Tuning a minibinder against a FAS1 domain protein

The target is a FAS1 domain-containing protein from Schleiferiaceae.

Target sequence: MKRGIMHVFTWVMAISLMAVSCKKDDNPQNEEPTPNIVQIAQSNPDFSVLVQALTRADLSVNYADVLSGEGPFTVFAPTNAAFQELLTELNINSLNDIPAPVLEAVLTYHVVAGSIRSNALSNGQVVTTLNTATFTVNTEGGVSITDANNRVANVVQADIVASNGVIHVIDKVILPPL

Starting binder: SDEEFDRRMRIIDRNLDRITDDYVARNPLMQKKLAKAKSGKEKAELRAKAAKDLRIVYEFMLRLYLRAEANQ

Modelled complex:
Amino acid sequence: MKRGIMHVFTWVMAISLMAVSCKKDDNPQNEEPTPNIVQIAQSNPDFSVLVQALTRADLSVNYADVLSGEGPFTVFAPTNAAFQELLTELNINSLNDIPAPVLEAVLTYHVVAGSIRSNALSNGQVVTTLNTATFTVNTEGGVSITDANNRVANVVQADIVASNGVIHVIDKVILPPL
Amino acid sequence: SDEEFDRRMRIIDRNLDRITDDYVARNPLMQKKLAKAKSGKEKAELRAKAAKDLRIVYEFMLRLYLRAEANQ
Repeated sequence: MKRGIMHVFTWVMAISLMAVSCKKDDNPQNEEPTPNIVQIAQSNPDFSVLVQALTRADLSVNYADVLSGEGPFTVFAPTNAAFQELLTELNINSLNDIPAPVLEAVLTYHVVAGSIRSNALSNGQVVTTLNTATFTVNTEGGVSITDANNRVANVVQADIVASNGVIHVIDKVILPPL
Repeated sequence: SDEEFDRRMRIIDRNLDRITDDYVARNPLMQKKLAKAKSGKEKAELRAKAAKDLRIVYEFMLRLYLRAEANQ
């Protein structure tokens, strides 16, 4: 066994011994349950367009129902301003002008299986989405995403913890590849 | 140009069966739908819808790509 591996095992065992007690007795009953991803999005007016998109009736499924599930999920949530920028970029007046299959491909490109905190991301990391397409993470000078069309979205608020995953707020709608 | 769009759409159309097969093989939501399908006819209908939807996505994204390229 290499020496580095043996040291890692020692540290892991020490960490597990220290994780013992903080979750049991400090829980005042009747605090509000930690909201899930969809509850967080519904409670924040900056995500109203995202919620409208997730619940659009002509999609194959209701994605608010999917993202209310057990997960865990990581959602890269564009702001309303990011959606407005998308409409301008597409030269259309309304999100409703986007065909349902296209909107579904875009929405599922913002969803990743698993709970990925920002400190678990590495510079140059390739992330596979629910869409199956990928994007690249950049961590130098802040966290950003380069989408499959070489467009860059900045994470403007990271690590919003939900009961079923994590939300990262982005300033641009990311687009899957051709 | 309309000619370049048509040329690239013909390439997409020639490859649509392969593109659809790859999508169906890799997409967990699609795999779940196929596992619930009760007949070969239902599976074929699910695949046909996936192919139609994929063509719509490719067409839309190609128009976006060519518009962006022309504005360079």

All structures and binding outcomes here are computed, not measured.

Step 1 is Leu64Phe, in the binder's third helix, where the leucine rests against target Leu90. Evaluated for its effect on predicted binding, the change is favorable, and it becomes the baseline. Phe64 keeps Leu90 and also reaches target Glu89 and Leu175, so the larger ring probably fills space the leucine leaves open. The design improves even though binder Arg67 loses its hydrogen bond to the backbone of target Leu90.

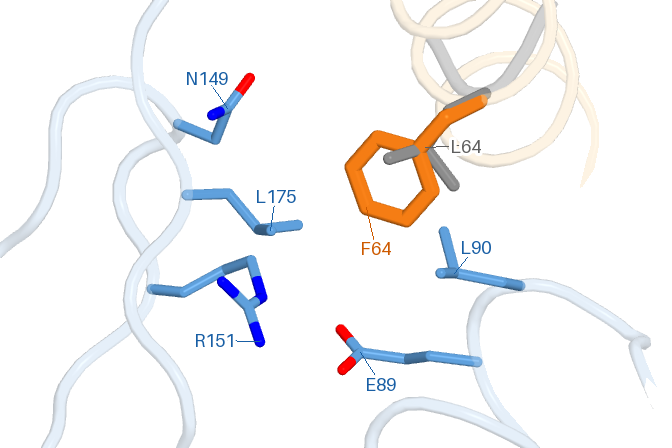
Leu64Phe near target Glu89, Leu90 and Leu175, with the old side chain in gray, the new one in orange and target residues in blue. Only one of the repeated predictions is pictured each time, with dashes for its possible hydrogen bonds; the text goes by what most predictions agree on, which may be fewer bonds.

Step 2 combines Ile56Tyr, Met61Lys and Arg67Asn, all in helix 3. Ile56 lies against target Pro99 and Pro101, Met61 meets Leu175 and Leu178, and Arg67 grazes Glu89 and Asn91. In the model, this is a large regression from the baseline. The variant finds no reliable placement on the target, so its contacts can't be read. A bulky ring against the prolines or a charge among the leucines could each be responsible.

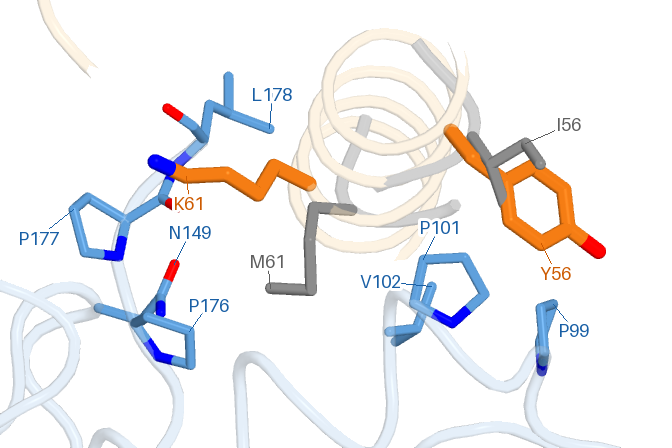
Met61Lys and Ile56Tyr, overlaid on the earlier design's pose, near target Pro99, Pro101 and Leu178.

Step 3 pairs Tyr23Phe with Tyr58Lys. Tyr23, in helix 1, has no consistent target contact, while Tyr58, in helix 3, lies against target Leu178 and hydrogen bonds to its backbone. For this variant the predicted strength of binding grows, and both changes carry forward. Phe23 is still clear of the target and Lys58 makes the same contacts as the tyrosine, so the contacts don't explain the gain. Leu178 ends the target chain as given, and lysine might suit a terminal carboxylate, but that is a guess.

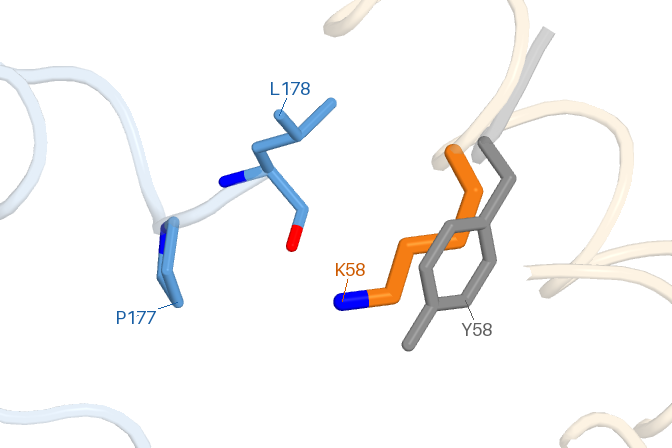
Tyr58Lys beside target Pro177 and Leu178.

Step 4 brings Met61Tyr and Arg67Leu. Met61 sits against target Leu175 and Leu178, and in this baseline Arg67 hydrogen bonds to the backbone of Glu89 and touches Asn91. The way I read the prediction, the pair is a heavy loss for binding. Tyr61 hydrogen bonds to the backbone of target Pro176 and contacts Pro177 and Leu178, but no longer Leu175. Leu67 only brushes target Leu90, and binder Val57 comes off target Ala105. The ring may be nudging the helix out of place, though the lost arginine could matter too. A new hydrogen bond doesn't guarantee a better design.

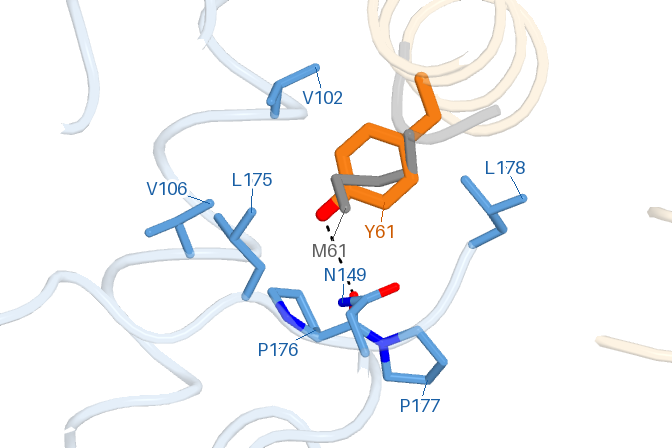
Met61Tyr among target Leu175, Pro176, Pro177 and Leu178.

Step 5 puts a lysine in each helix: Arg26Lys, Met30Lys and Tyr65Lys. Arg26 grazes target Thr132, Met30 has no lasting contact, and Tyr65 just reaches target Leu178. With these in place, binding rises, per the model, and all three join the baseline. Lys26 now settles against Thr132, as does binder Phe23, and Lys65 lies against Leu178. Lys30 stays off the target. Lysine can pack with its hydrocarbon stem while its charge stays in water, which may suit these interface edges, but no single change can take the credit.

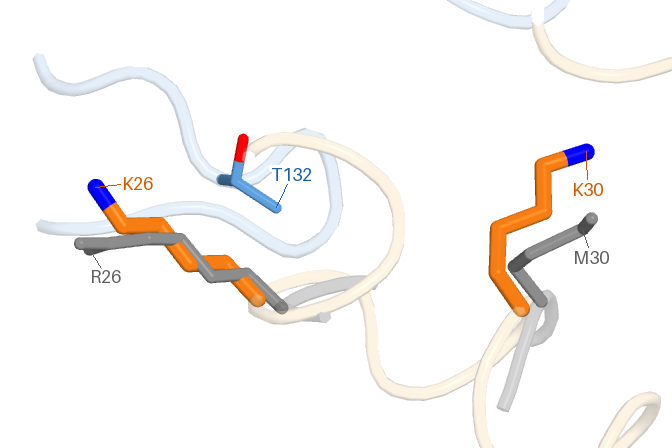
Arg26Lys and Met30Lys, with target Thr132.

Step 6 tries Leu62Met and Phe64Asp in helix 3. Leu62 leans on target Leu178, and Phe64 now spans target Glu89, Leu90, Arg151 and Leu175. The computed call on binding is strongly unfavorable, so the baseline stands. Met62 hardly reaches Leu178 and Asp64 retains only Leu90. Binder Arg67, which in the baseline has regained its hydrogen bond to the Leu90 backbone, loses it. My main suspect is the aspartate, a small charged group beside leucines and a glutamate, although the looser fit at position 62 may contribute.

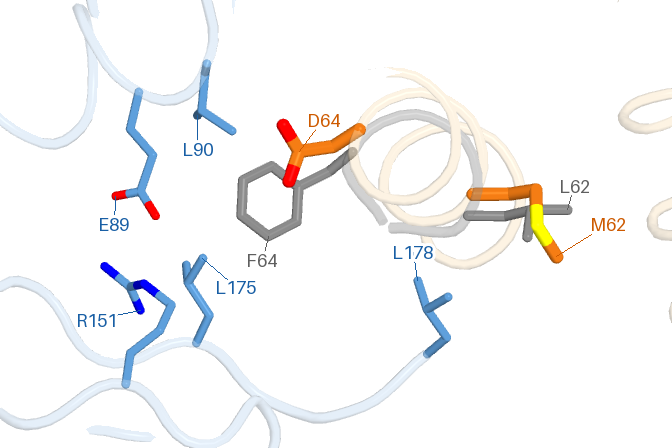
Phe64Asp and Leu62Met, with target Glu89, Leu90, Arg151, Leu175 and Leu178.

Step 7 makes two conservative changes, Lys58Arg and Met61Leu. Lys58 has both packing and a backbone hydrogen bond with target Leu178, and Met61 contacts Leu175 and Leu178. Against the target, this variant is a predicted step down from the baseline. Arg58 keeps both of the lysine's interactions, whereas Leu61 trades the two target leucines for Pro176. That points toward position 61, where a branched side chain may not follow the path of a slender, flexible methionine.

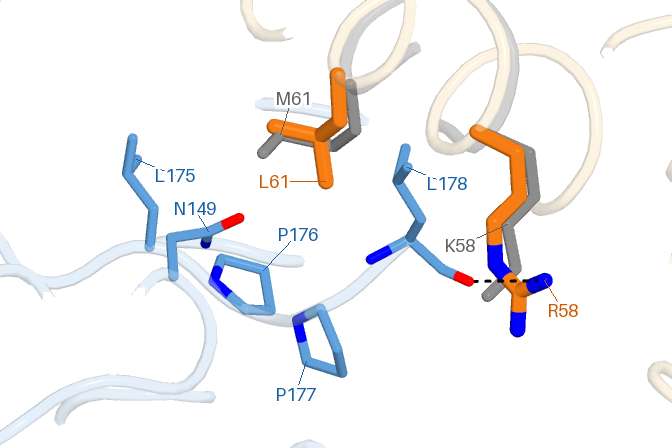
Met61Leu and Lys58Arg near target Leu175, Pro176 and Leu178.

Step 8 groups Lys30Phe, Phe64Val and Arg67Ala. Lys30 makes no regular contact, Phe64 covers target Glu89, Leu90, Arg151 and Leu175, and Arg67 rests on Leu90 and hydrogen bonds to its backbone. The expected strength of binding shrinks, and the changes are dropped. Val64 reaches only Leu90, and neither Phe30 nor Ala67 engages the target. Farther away, binder Phe23 and Lys26 leave target Thr132, and binder Pro28 leaves target Leu130. Valine is hydrophobic but probably too short to replace the ring, though the other changes cloud the comparison.

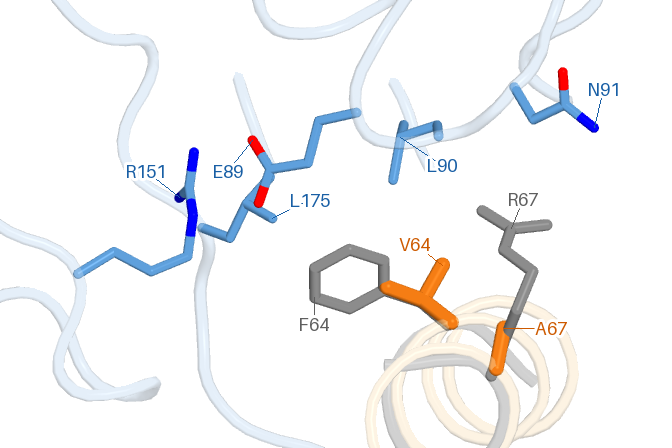
Phe64Val and Arg67Ala near target Glu89, Leu90, Arg151 and Leu175.

Step 9 consists of Asn27Ser, Asp53Leu and Arg67Asp. Asn27, in the loop after helix 1, touches target Thr132. In helix 3, Asp53 sits against target Pro101 and Arg67 holds the backbone of Leu90. As I see it, the set is a major loss for predicted binding. No dependable pose emerges, so any explanation is tentative. Aspartate can't donate the arginine's hydrogen bond and puts a negative charge near target Glu89, but either of the other changes could also be at fault.

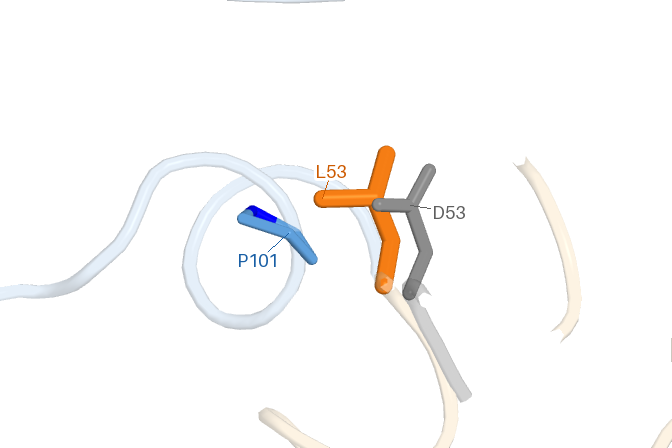
Asp53Leu, superimposed on the earlier design's pose, beside target Pro101.

Step 10 changes one residue per helix: Arg8Phe, Leu29Glu and Ile56Leu. Arg8 skims target Leu178, Leu29 lies against Tyr63 and Leu130, and Ile56 covers Pro99 and Pro101. Modelled binding drops sharply, leaving the baseline as it is. Phe8 and Glu29 have no stable contact, and Leu56 keeps only Pro101. Binder Phe23 and Pro28 also come away from target Thr132 and Leu130. A charge at position 29 plausibly loosens this second, largely nonpolar patch, and the shifted branch at position 56 may add to the cost.

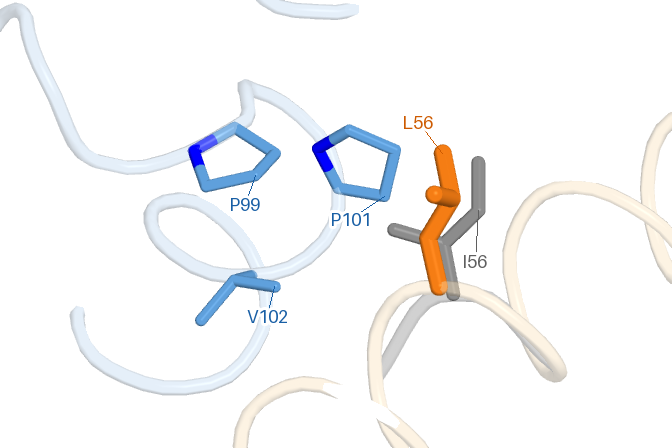
Ile56Leu next to target Pro99, Pro101 and Val102.

Step 11 takes Phe23Val with Arg67Ala. Phe23 rests on target Thr132, and Arg67 has its packing and backbone hydrogen bond at target Leu90. The predicted effect on binding is unfavorable, and neither change is kept. Both new side chains lose touch with the target, presumably because they are too short. How the cost divides between them is unknown.

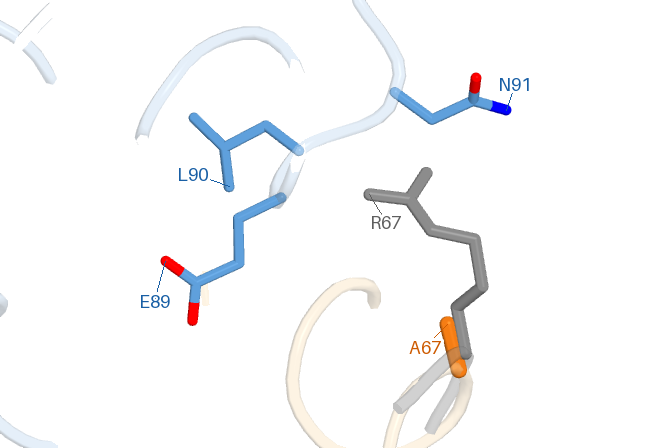
Arg67Ala near target Glu89, Leu90 and Asn91.

Step 12 is Leu62Asp alone, at a helix 3 position that packs against target Leu178. The prediction puts it far behind the baseline. Asp62 makes no sustained contact, and the effect spreads: binder Phe23, Pro28 and Leu29 lose target Thr132, Leu130 and Tyr63, respectively. Since this is a single change, position 62 clearly matters in the model. Aspartate is a poor partner for leucine and a weak helix former, so it may disturb how the whole binder sits.

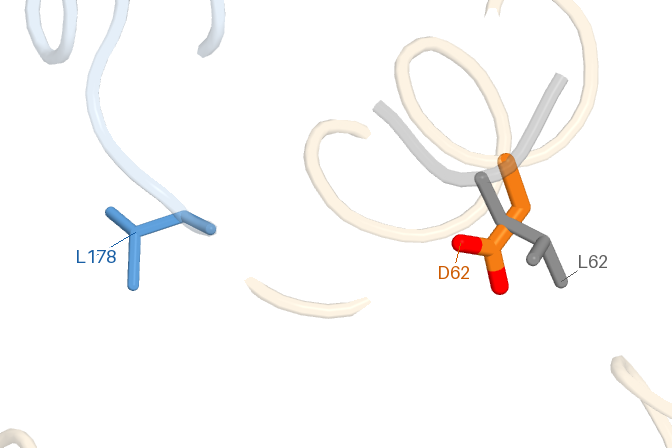
Leu62Asp beside target Leu178.

Step 13 combines Arg8Gln in helix 1 with Leu29Ile and Lys33Met in helix 2. Arg8 skims target Leu178, Leu29 contacts Tyr63 and Leu130, and Lys33 grazes the target's Ser60 and Val61. Computed binding strength grows, and this becomes the baseline. Ile29 keeps both partners and adds target Val61, while Gln8 remains marginal and Met33 is off the target. The isoleucine's fit to this hydrophobic patch is the most visible explanation, but it isn't tested alone.

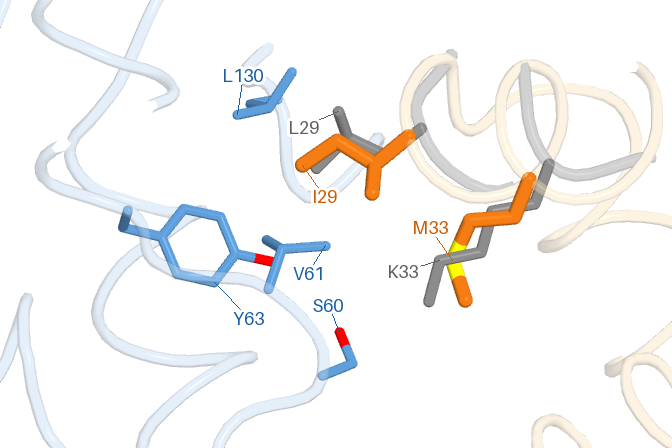
Leu29Ile and Lys33Met, with target Ser60, Val61, Tyr63 and Leu130.

Step 14 introduces Pro28Ile, Ile29Met and Leu62Ala. At the start of helix 2, Pro28 sits on target Leu130 and Ile29 on the target's Val61, Tyr63 and Leu130. Leu62 lies against target Leu178. To my eye, the prediction shows a severe loss for binding, and the baseline is unchanged. The model can't place the variant with confidence. Altering both patches at once may be too much, since the proline likely helps shape the start of its helix and alanine offers Leu178 little surface.

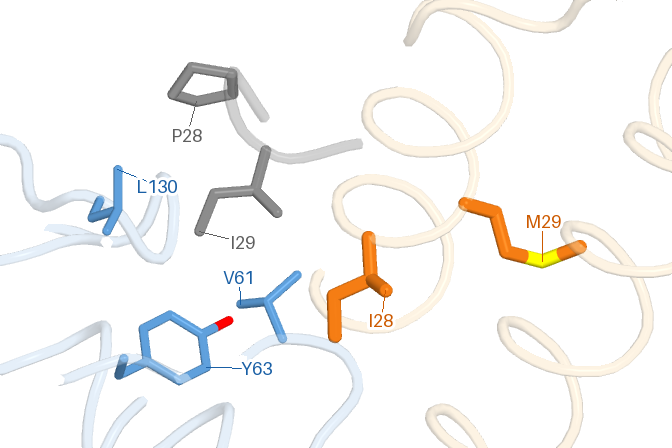
Ile29Met and Pro28Ile, laid over the earlier design's pose, near target Val61, Tyr63 and Leu130.

Step 15 is Met61Ala alone, where the methionine in this baseline packs against target Leu178. Binding falls steeply, per the model, and the methionine stays. Ala61 still touches Leu178, but binder Lys58 and Leu62 both lose that residue, along with the Lys58 hydrogen bond. I infer that methionine's length and shape hold the target's tail where its neighbors can reach it. That also fits the losses in the variants carrying lysine, tyrosine or leucine here.

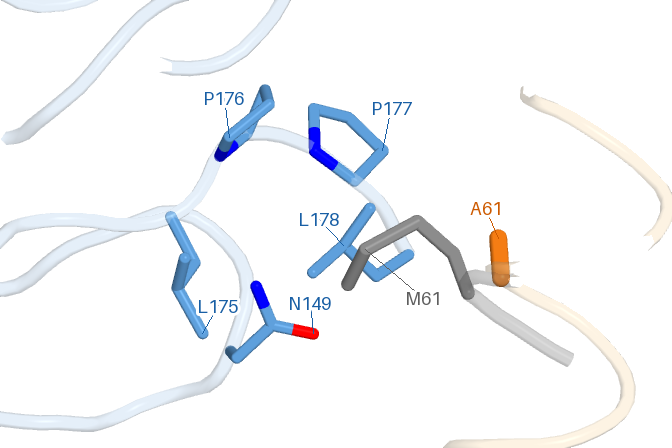
Met61Ala near target Leu175, Pro176, Pro177 and Leu178.

The best design is the one from step 13, with a confidently modelled interface and far better predicted binding than the start. It carries Arg8Gln, Tyr23Phe, Arg26Lys, Leu29Ile, Met30Lys, Lys33Met, Tyr58Lys, Leu64Phe and Tyr65Lys.

Final binder: SDEEFDRQMRIIDRNLDRITDDFVAKNPIKQKMLAKAKSGKEKAELRAKAAKDLRIVKEFMLRFKLRAEANQ

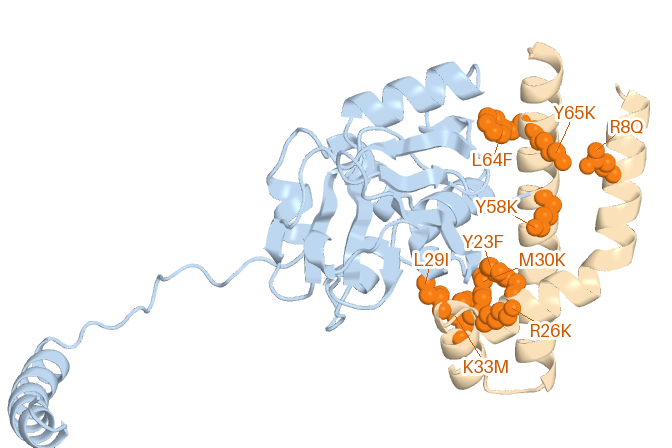
The whole final complex, with the target in pale blue, the binder in pale orange and side chains that differ from the start as orange spheres.

For this target, the predictions favor a mostly hydrophobic face on binder helix 3. Ile56, Val57 and Phe60, with Asp53 at the edge, cover the target's surface around Leu90, Pro99, Pro101, Val102 and Ala105, although Val57 and Phe60 are never varied. Position 64 does best with an aromatic ring that reaches from target Glu89 and Leu90 to Asn149, Arg151 and Leu175. Target Leu178 calls for a flexible methionine at binder position 61, a leucine at 62 and a long hydrogen bond donor such as lysine at 58. Single changes support the choices at 61, 62 and 64, while the rest is less certain.

The predictions also favor a second patch, with binder Pro28 and a branched hydrophobe at 29 against the target's Val61, Tyr63 and Leu130, and binder Phe23 and Lys26 against target Thr132. Binder Arg67 looks worth keeping near the target Leu90 backbone, since every variant replacing it fares worse, though always alongside other changes. The things to avoid, going by the model, are acidic side chains at binder positions 29, 62 and 64, small ones at 61 and 64, and the assumption that a similarly sized hydrophobe will fit as well as the one it replaces.